User: Which surface does this antibody Fv cover on its target, a DUF4180 domain-containing protein from a Gammaproteobacteria bacterium?

Target: MQFNQLSEVMTLLGESFDRGGGLIIRETELGENFFDLSTGLAGELFQKFCNYQQKLAIVIGDLGNYSERLQELASEHRKHQNVRCREF

Starting Fv: VH: EVQLVESGGGLVKPGGSLKLSCTASGFTFSSYPFSWVRQTPEKRLEWVAFINNGGNIIYYPDTVKGRFTISRDNAENTLYLQMSSLKSEDTAIYYCARLRGVVPEYWGLGTTLTVSS VL: DIQMTQSPSSLSASLGGRVTITCKASQDISGFVAWYQHKPGKGPRLLIHYNKDLQPGIPSRFSGSGSGRDYSFSISNLEPEDVATYYCLQLDFFQSFGAGTKLELK

Structure prediction before any mutation:
Amino acid sequence: MQFNQLSEVMTLLGESFDRGGGLIIRETELGENFFDLSTGLAGELFQKFCNYQQKLAIVIGDLGNYSERLQELASEHRKHQNVRCREF
Amino acid sequence: EVQLVESGGGLVKPGGSLKLSCTASGFTFSSYPFSWVRQTPEKRLEWVAFINNGGNIIYYPDTVKGRFTISRDNAENTLYLQMSSLKSEDTAIYYCARLRGVVPEYWGLGTTLTVSS
Amino acid sequence: DIQMTQSPSSLSASLGGRVTITCKASQDISGFVAWYQHKPGKGPRLLIHYNKDLQPGIPSRFSGSGSGRDYSFSISNLEPEDVATYYCLQLDFFQSFGAGTKLELK
Repeated sequence: MQFNQLSEVMTLLGESFDRGGGLIIRETELGENFFDLSTGLAGELFQKFCNYQQKLAIVIGDLGNYSERLQELASEHRKHQNVRCREF
Repeated sequence: EVQLVESGGGLVKPGGSLKLSCTASGFTFSSYPFSWVRQTPEKRLEWVAFINNGGNIIYYPDTVKGRFTISRDNAENTLYLQMSSLKSEDTAIYYCARLRGVVPEYWGLGTTLTVSS
Repeated sequence: DIQMTQSPSSLSASLGGRVTITCKASQDISGFVAWYQHKPGKGPRLLIHYNKDLQPGIPSRFSGSGSGRDYSFSISNLEPEDVATYYCLQLDFFQSFGAGTKLELK
């Protein structure tokens, strides 16, 4: 099931707790709204994982295929211990 | 059917200790995080403890930190709250709650703690 | 800590009527609010999660709305079983409940 709505953030937090405090999300598990920063979805996901001190890794094949704002958001959270974006 | 049954409440003097239990049935206990939430005599709801499914991630608010200990026994499908250095303001109905993600979704009926001289 | 200011503390309304309860958060909580019904002798019942999403089995006469810091919960077509205390809960950073609203029928 693709993550595509703000209401699903709490479900992903629960999965992070199930996995010992971290979650890896692959590009194929992300819906269109995640990549559209005007929705606020990516920002809220990152912020909640930081708030609850859960680690998050987003694995994307080619980050350059996405908006400059998503790339900036990914870069900003890459500097924090809790949230990381990675390319294959 | 999801069932949560709290027990272990009672009357305790200030400075005393008490351990609450919450026995779960109707679901895979080890798959869910839990919280303890209390309702004061003034009818306020207050979160007092969180524990993840594996028992290795635990949080408390400052009001109870250092006095309360949440734990779980996944083999016995039981959640615990060990309370010590009890104060009159700890008087409340204590609920265990099964979380979906971080949202308290299913609650027990509660067990009453009274802290009084 | 995020504080939730819930109002009113109590209200009375007629059967078939409509009531609205509000919660104001001390900071933007981005819709991470849930609403609970609580009756004496029972555990709280989750009605609405994530601002507007009804739990399975909850009638559509219950609704939630709002954004930012300001959130509302409404019950339409009031029925006798709606007599209860209602609470908001923020989930943006751990858990903080509003003070509750006691609903009575006239």

Expert: The modelled site is mostly helical, spanning target Leu6 to Gly21 and Glu44 to Gln54, though the starting Fv has no reliable placement. All structures and outcomes here are in silico predictions, not measurements. Numbering runs sequentially along each chain.

User: What does heavy-chain p.Pro33His do in CDR-H1?

Expert: It is computed to be favorable and becomes the running best. The Fv now settles, with His33 resting against target Phe17 and Asp18 and hydrogen bonding to Asp18 and the Gly14 backbone. Unlike proline, histidine can donate hydrogen bonds, which probably suits this acidic spot.

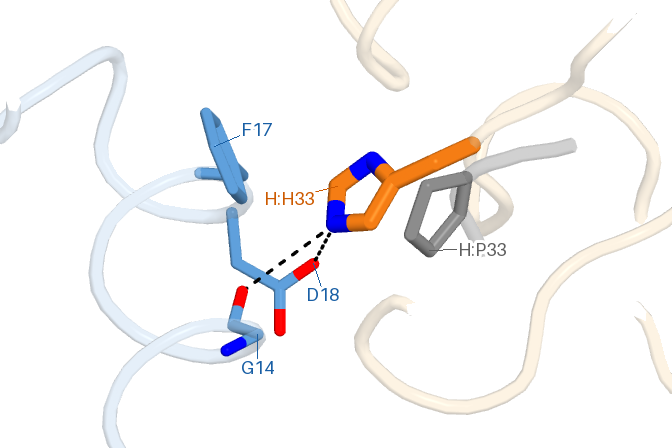
Heavy-chain p.Pro33His beside target Gly14, Phe17 and Asp18, with the old side chain gray, the new one orange and target residues blue. Each close-up shows one of several predicted models, with close polar atoms joined by dashes; the description keeps to bonds found in a majority of the models.

User: How about heavy-chain p.Asn53Ser in CDR-H2 with light-chain p.Asp92Tyr in CDR-L3?

Expert: The pair is predicted to be severely damaging. Asn53 only grazes the target, but Asp92 forms a salt bridge with target Lys48, despite lying near the like-charged Glu44. With both replaced, no dependable pose remains. Bulky tyrosine may fit poorly there, though neither mutation is isolated.

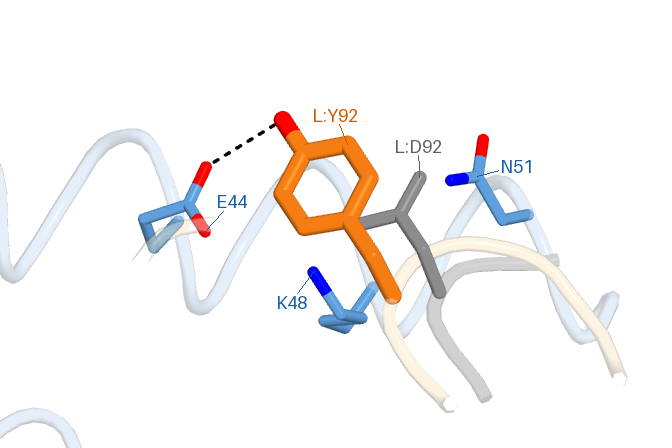
Light-chain p.Asp92Tyr near target Glu44, Lys48 and Asn51.

User: And heavy-chain p.Asn52Tyr, in CDR-H2?

Expert: This is computed to be strongly unfavorable. Asn52 hydrogen bonds to the backbone of target Phe17, whereas the tyrosine variant cannot be placed with confidence. A large ring presumably cannot stand in for a compact amide so near the target's main chain.

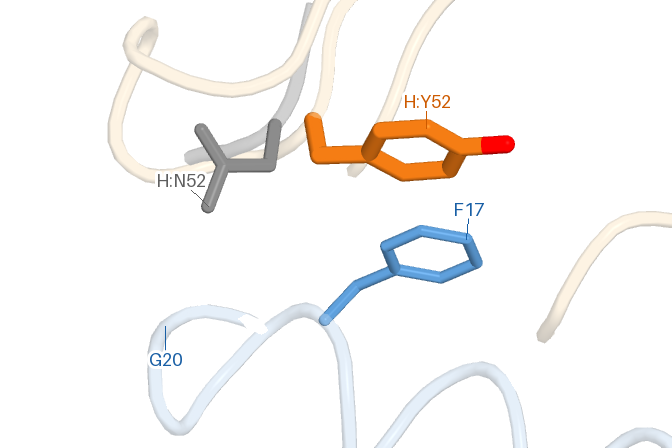
Heavy-chain p.Asn52Tyr near target Phe17 and Gly20.

User: What about heavy-chain p.Arg100Tyr in CDR-H3 with light-chain p.Phe32Trp in CDR-L1?

Expert: This step is predicted to be advantageous, and both mutations join the running best. Trp32 keeps phenylalanine's contacts with target Val9, Met10 and Lys48, reaches Leu13, and hydrogen bonds to Glu44. An indole, greasy but with a polar NH, seems suited to this mixed surface. Neither residue at heavy-chain 100 touches the target steadily, but an indirect contribution remains possible.

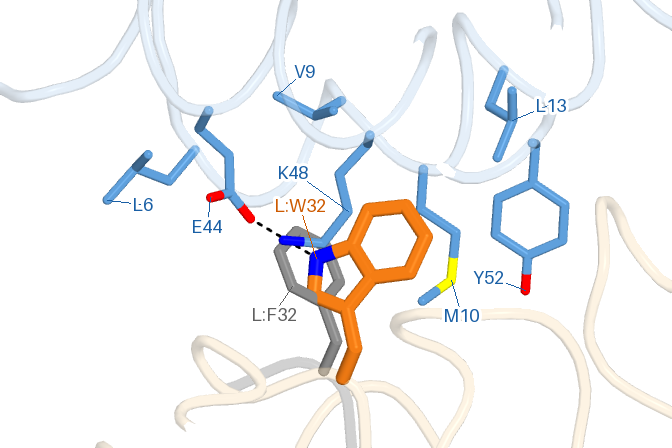
Light-chain p.Phe32Trp among target Val9, Met10, Leu13, Glu44 and Lys48.

User: What comes of heavy-chain p.Asn53Thr with light-chain p.Asp92Asn and p.Phe93Ser, in CDR-H2 and CDR-L3?

Expert: Together they are computed to be favorable, and all three carry forward. Asn53 bonds to the backbone of target Asp18; Thr53 engages that residue through both its own backbone and its side chain. Asn92 trades the salt bridge to target Lys48 for a hydrogen bond. Ser93 still touches target Asn51 and adds a bond to its backbone. Small polar groups appear to fit these spots, though the credit cannot be divided.

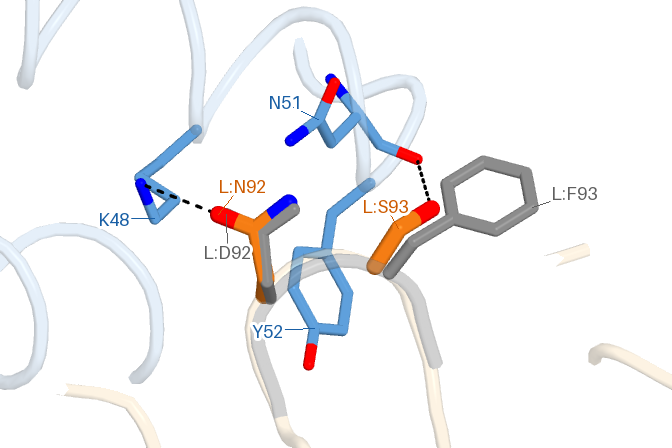
Light-chain p.Asp92Asn and p.Phe93Ser beside target Lys48, Asn51 and Tyr52.

User: Suppose heavy-chain p.Thr53Asn is paired with light-chain p.Phe94Val in CDR-L3?

Expert: The result is computed to be markedly unfavorable. Restoring asparagine removes the hydrogen bonds from position 53 to target Asp18. Val94 retains a backbone bond to target Tyr52 but loses phenylalanine's packing against it. Either loss could matter.

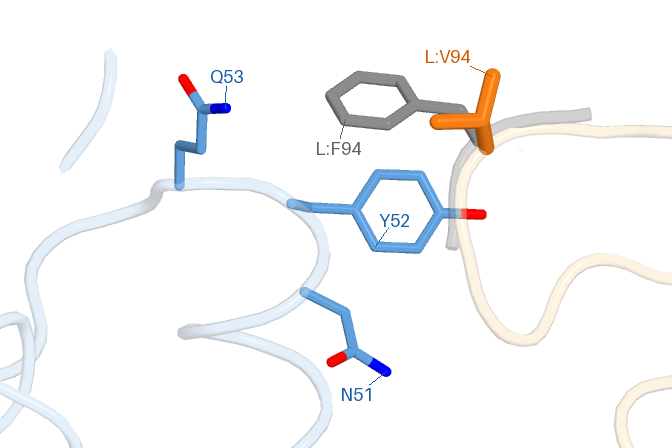
Light-chain p.Phe94Val near target Asn51, Tyr52 and Gln53.

User: And heavy-chain p.Gly101Asp in CDR-H3 with light-chain p.Leu91Ile and p.Phe94Val in CDR-L3?

Expert: They are predicted to be highly damaging. Asp101 and Ile91 gain contact with target Met10, but Val94 again gives up packing on Tyr52, and heavy-chain Val102 leaves target Phe17. Replacing glycine with a charge beside hydrophobic Met10 may add to the cost.

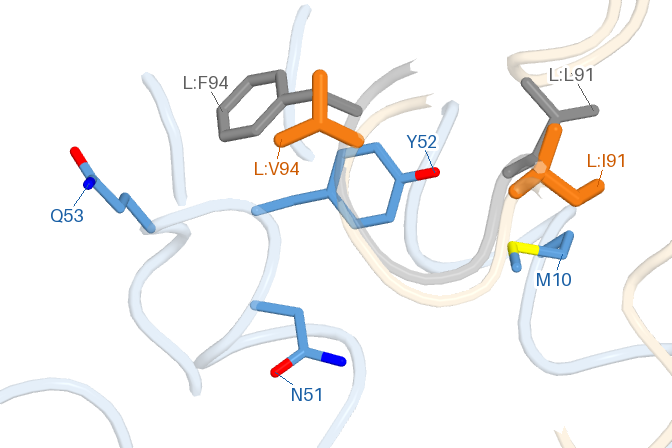
Light-chain p.Leu91Ile and p.Phe94Val with target Met10, Asn51 and Tyr52.

User: How do heavy-chain p.Tyr59Ser and p.Val102Leu fare with light-chain p.Phe94Leu?

Expert: That combination is computed to be very unfavorable. In CDR-H2, Tyr59 lies against target Phe17 and Gln53 and bonds to Gln54 and the Tyr52 backbone; serine holds none of these. Leu94 also loses the packing on Tyr52. In CDR-H3, Leu102 extends valine's contacts to target Met10 and Gly14, but any benefit seems outweighed by the missing aromatic rings.

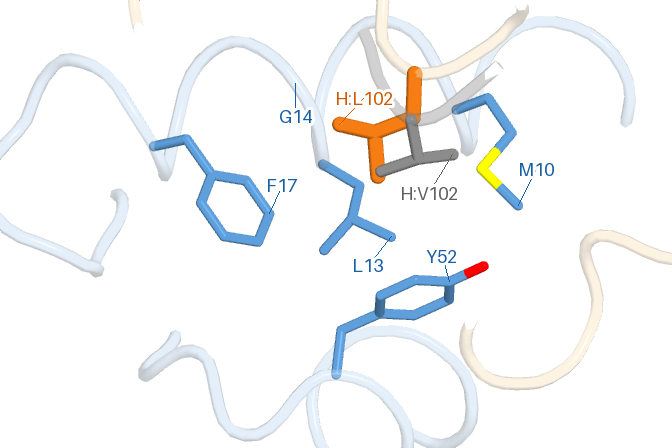
Heavy-chain p.Val102Leu among target Met10, Leu13, Gly14, Phe17 and Tyr52.

User: What does light-chain p.Ser93Val do alone?

Expert: It is predicted to be damaging. Valine still touches target Asn51 but has no hydroxyl for bonding to its backbone. With only this residue changed, that bond is the likely reason serine is preferred.

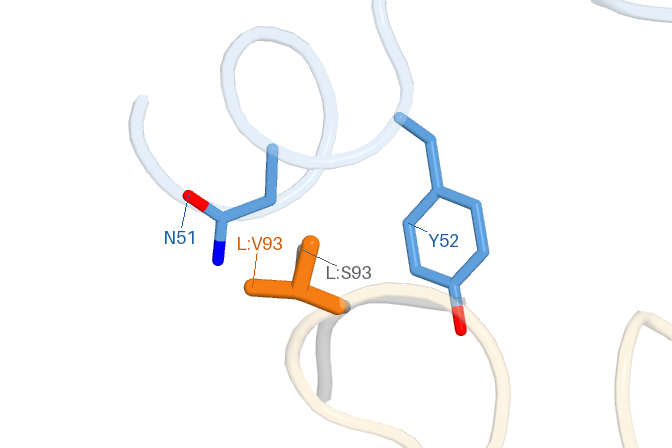
Light-chain p.Ser93Val beside target Asn51 and Tyr52.

User: What about heavy-chain p.Asn52His with light-chain p.Ser30Phe in CDR-L1?

Expert: These are computed to be heavily unfavorable. Asn52 holds target Phe17, and Ser30 bonds to target Glu44 and Lys48; with rings at both positions, the pose becomes uncertain. This echoes tyrosine at heavy-chain 52, although phenylalanine's inability to form those bonds could also explain it.

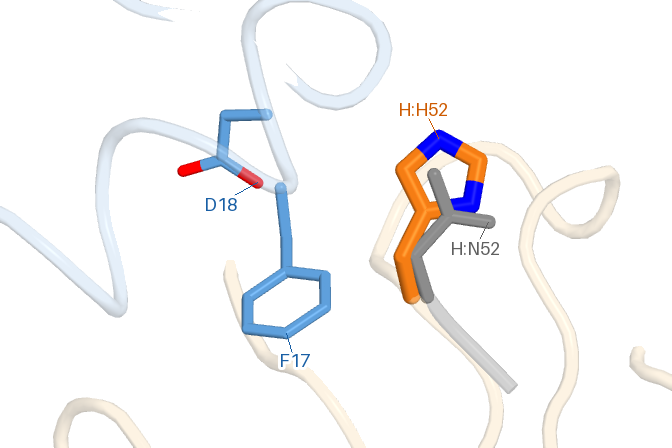
Heavy-chain p.Asn52His near target Phe17 and Asp18.

User: And heavy-chain p.Leu99Val in CDR-H3 with light-chain p.Leu91Asn and p.Ser93Lys?

Expert: This step is computed to be unfavorable. Position 99 makes no lasting target contact either way, and Asn91 preserves leucine's backbone bond to target Tyr52. Lys93, like valine, drops the bond to the target Asn51 backbone, while light-chain Ser30 loses its bonds too. The thinner polar network is a plausible cause.

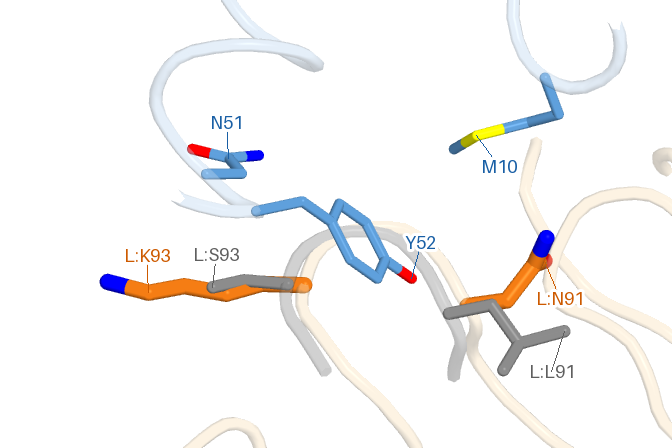
Light-chain p.Leu91Asn and p.Ser93Lys with target Met10, Asn51 and Tyr52.

User: What happens with heavy-chain p.Tyr59Asp and light-chain p.Phe94Glu?

Expert: They are predicted to be severely damaging. Neither acid keeps a steady hold on the target, so both rings' contacts around target Phe17 and Tyr52 disappear. Carboxylates are probably poor partners for this aromatic patch.

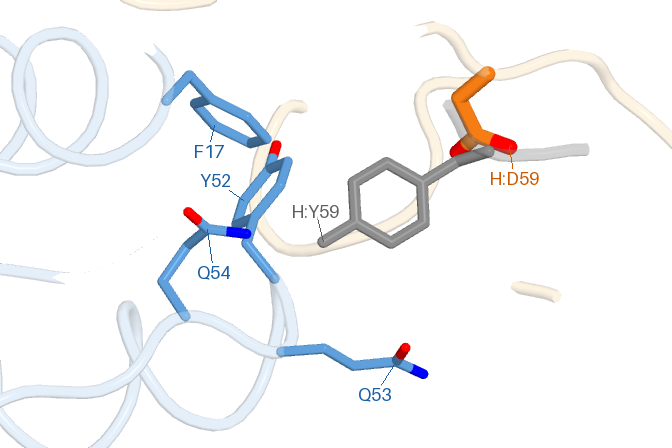
Heavy-chain p.Tyr59Asp near target Phe17, Tyr52, Gln53 and Gln54.

User: How about light-chain p.Tyr50Leu in CDR-L2, with p.Leu91Lys and p.Phe94Ile on the same chain?

Expert: The trio is computed to be strongly unfavorable. Leu50 keeps tyrosine's contact with target Ser7 and adds Leu6, and Lys91 reaches target Met10. Ile94, however, merely brushes target Asn51 and Tyr52, and heavy-chain Tyr59 loses its hydrogen bonds. A loosened grip around Tyr52 may be responsible.

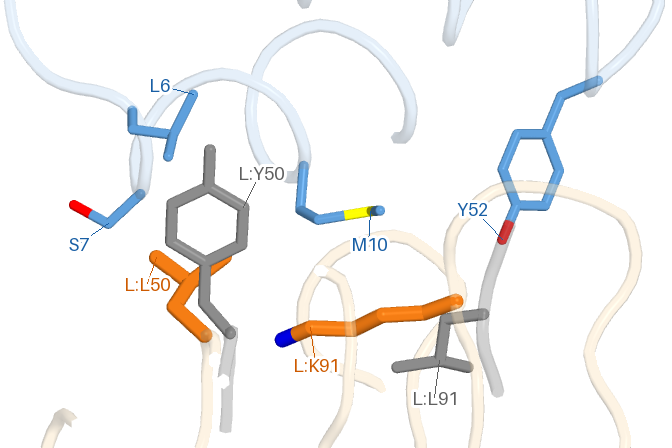
Light-chain p.Tyr50Leu and p.Leu91Lys near target Leu6, Ser7, Met10 and Tyr52, with the old binder laid onto the new pose.

User: And heavy-chain p.Val102Trp with light-chain p.Trp32Val and p.Ser93Tyr?

Expert: These are predicted to be very damaging, and no trustworthy pose emerges. Val102 nestles against target Leu13, Phe17 and Tyr52, where tryptophan may be too large. Trp32's broad contacts and Ser93's hydrogen bond are also at stake, so no single cause stands out.

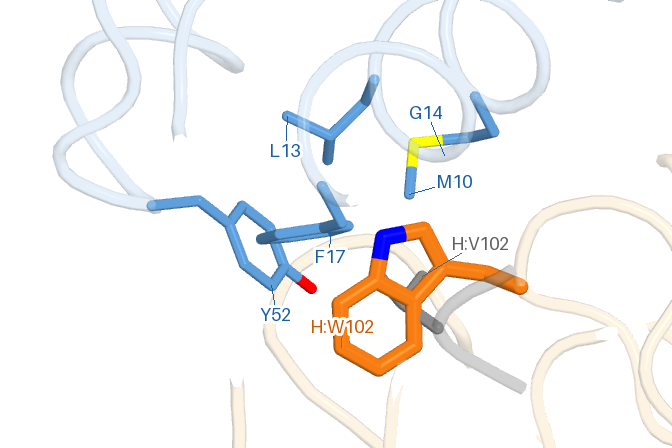
Heavy-chain p.Val102Trp among target Leu13, Phe17 and Tyr52.

User: What of heavy-chain p.Ile57Leu in CDR-H2 with light-chain p.Phe94Ile?

Expert: The pair is computed to be sharply unfavorable. Leu57 touches target Phe17 just as isoleucine does, while Ile94 scarcely reaches target Tyr52. Heavy-chain Tyr100 gains contacts, but light-chain Ser30 loses its bonds. The missing Phe94 ring is the likelier culprit.

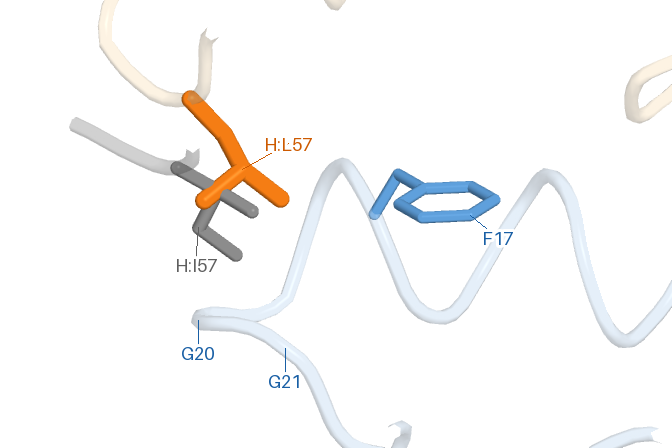
Heavy-chain p.Ile57Leu near target Phe17, Gly20 and Gly21.

User: Which design is best overall?

Expert: The one from the fifth step, carrying heavy-chain p.Pro33His, p.Asn53Thr and p.Arg100Tyr with light-chain p.Phe32Trp, p.Asp92Asn and p.Phe93Ser. It is predicted to bind far better than the start, with a confidently modelled interface.

Final Fv: VH: EVQLVESGGGLVKPGGSLKLSCTASGFTFSSYHFSWVRQTPEKRLEWVAFINTGGNIIYYPDTVKGRFTISRDNAENTLYLQMSSLKSEDTAIYYCARLYGVVPEYWGLGTTLTVSS VL: DIQMTQSPSSLSASLGGRVTITCKASQDISGWVAWYQHKPGKGPRLLIHYNKDLQPGIPSRFSGSGSGRDYSFSISNLEPEDVATYYCLQLNSFQSFGAGTKLELK

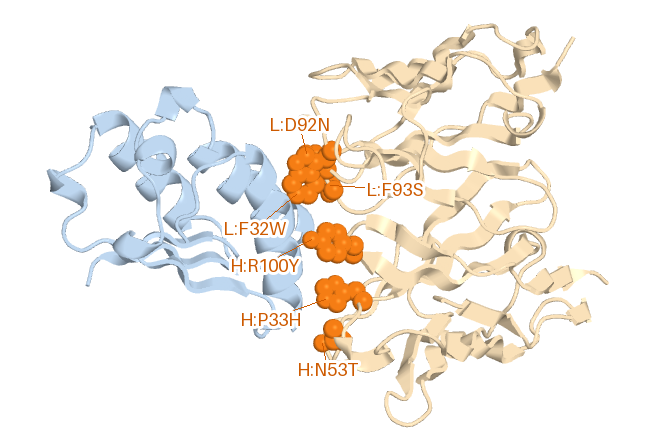
The final complex, with the target pale blue, the binder pale orange and side chains that differ from the start as orange spheres.

User: So what does this target want from a binder?

Expert: The predictions favor aromatic and hydrophobic cover over target Phe17 and Tyr52, supplied by heavy-chain Phe50, Ile57, Tyr59 and Val102 and light-chain Phe94. Light-chain Trp32 covers target Val9, Met10 and Leu13 while bonding to Glu44.

Around this core they favor modestly sized hydrogen bonding side chains: heavy-chain His33 and Thr53 for target Asp18, heavy-chain Asn52 for the Phe17 backbone, light-chain Ser30 and Asn92 for Lys48, and light-chain Ser93 for the Asn51 backbone.

They disfavor rings at heavy-chain 52 and losing the serine at light-chain 93. Every step replacing heavy-chain Tyr59 or light-chain Phe94 also fares far worse, although neither is ever changed alone. Extra contacts near target Leu6 or Met10 are not predicted to make up for losing those rings.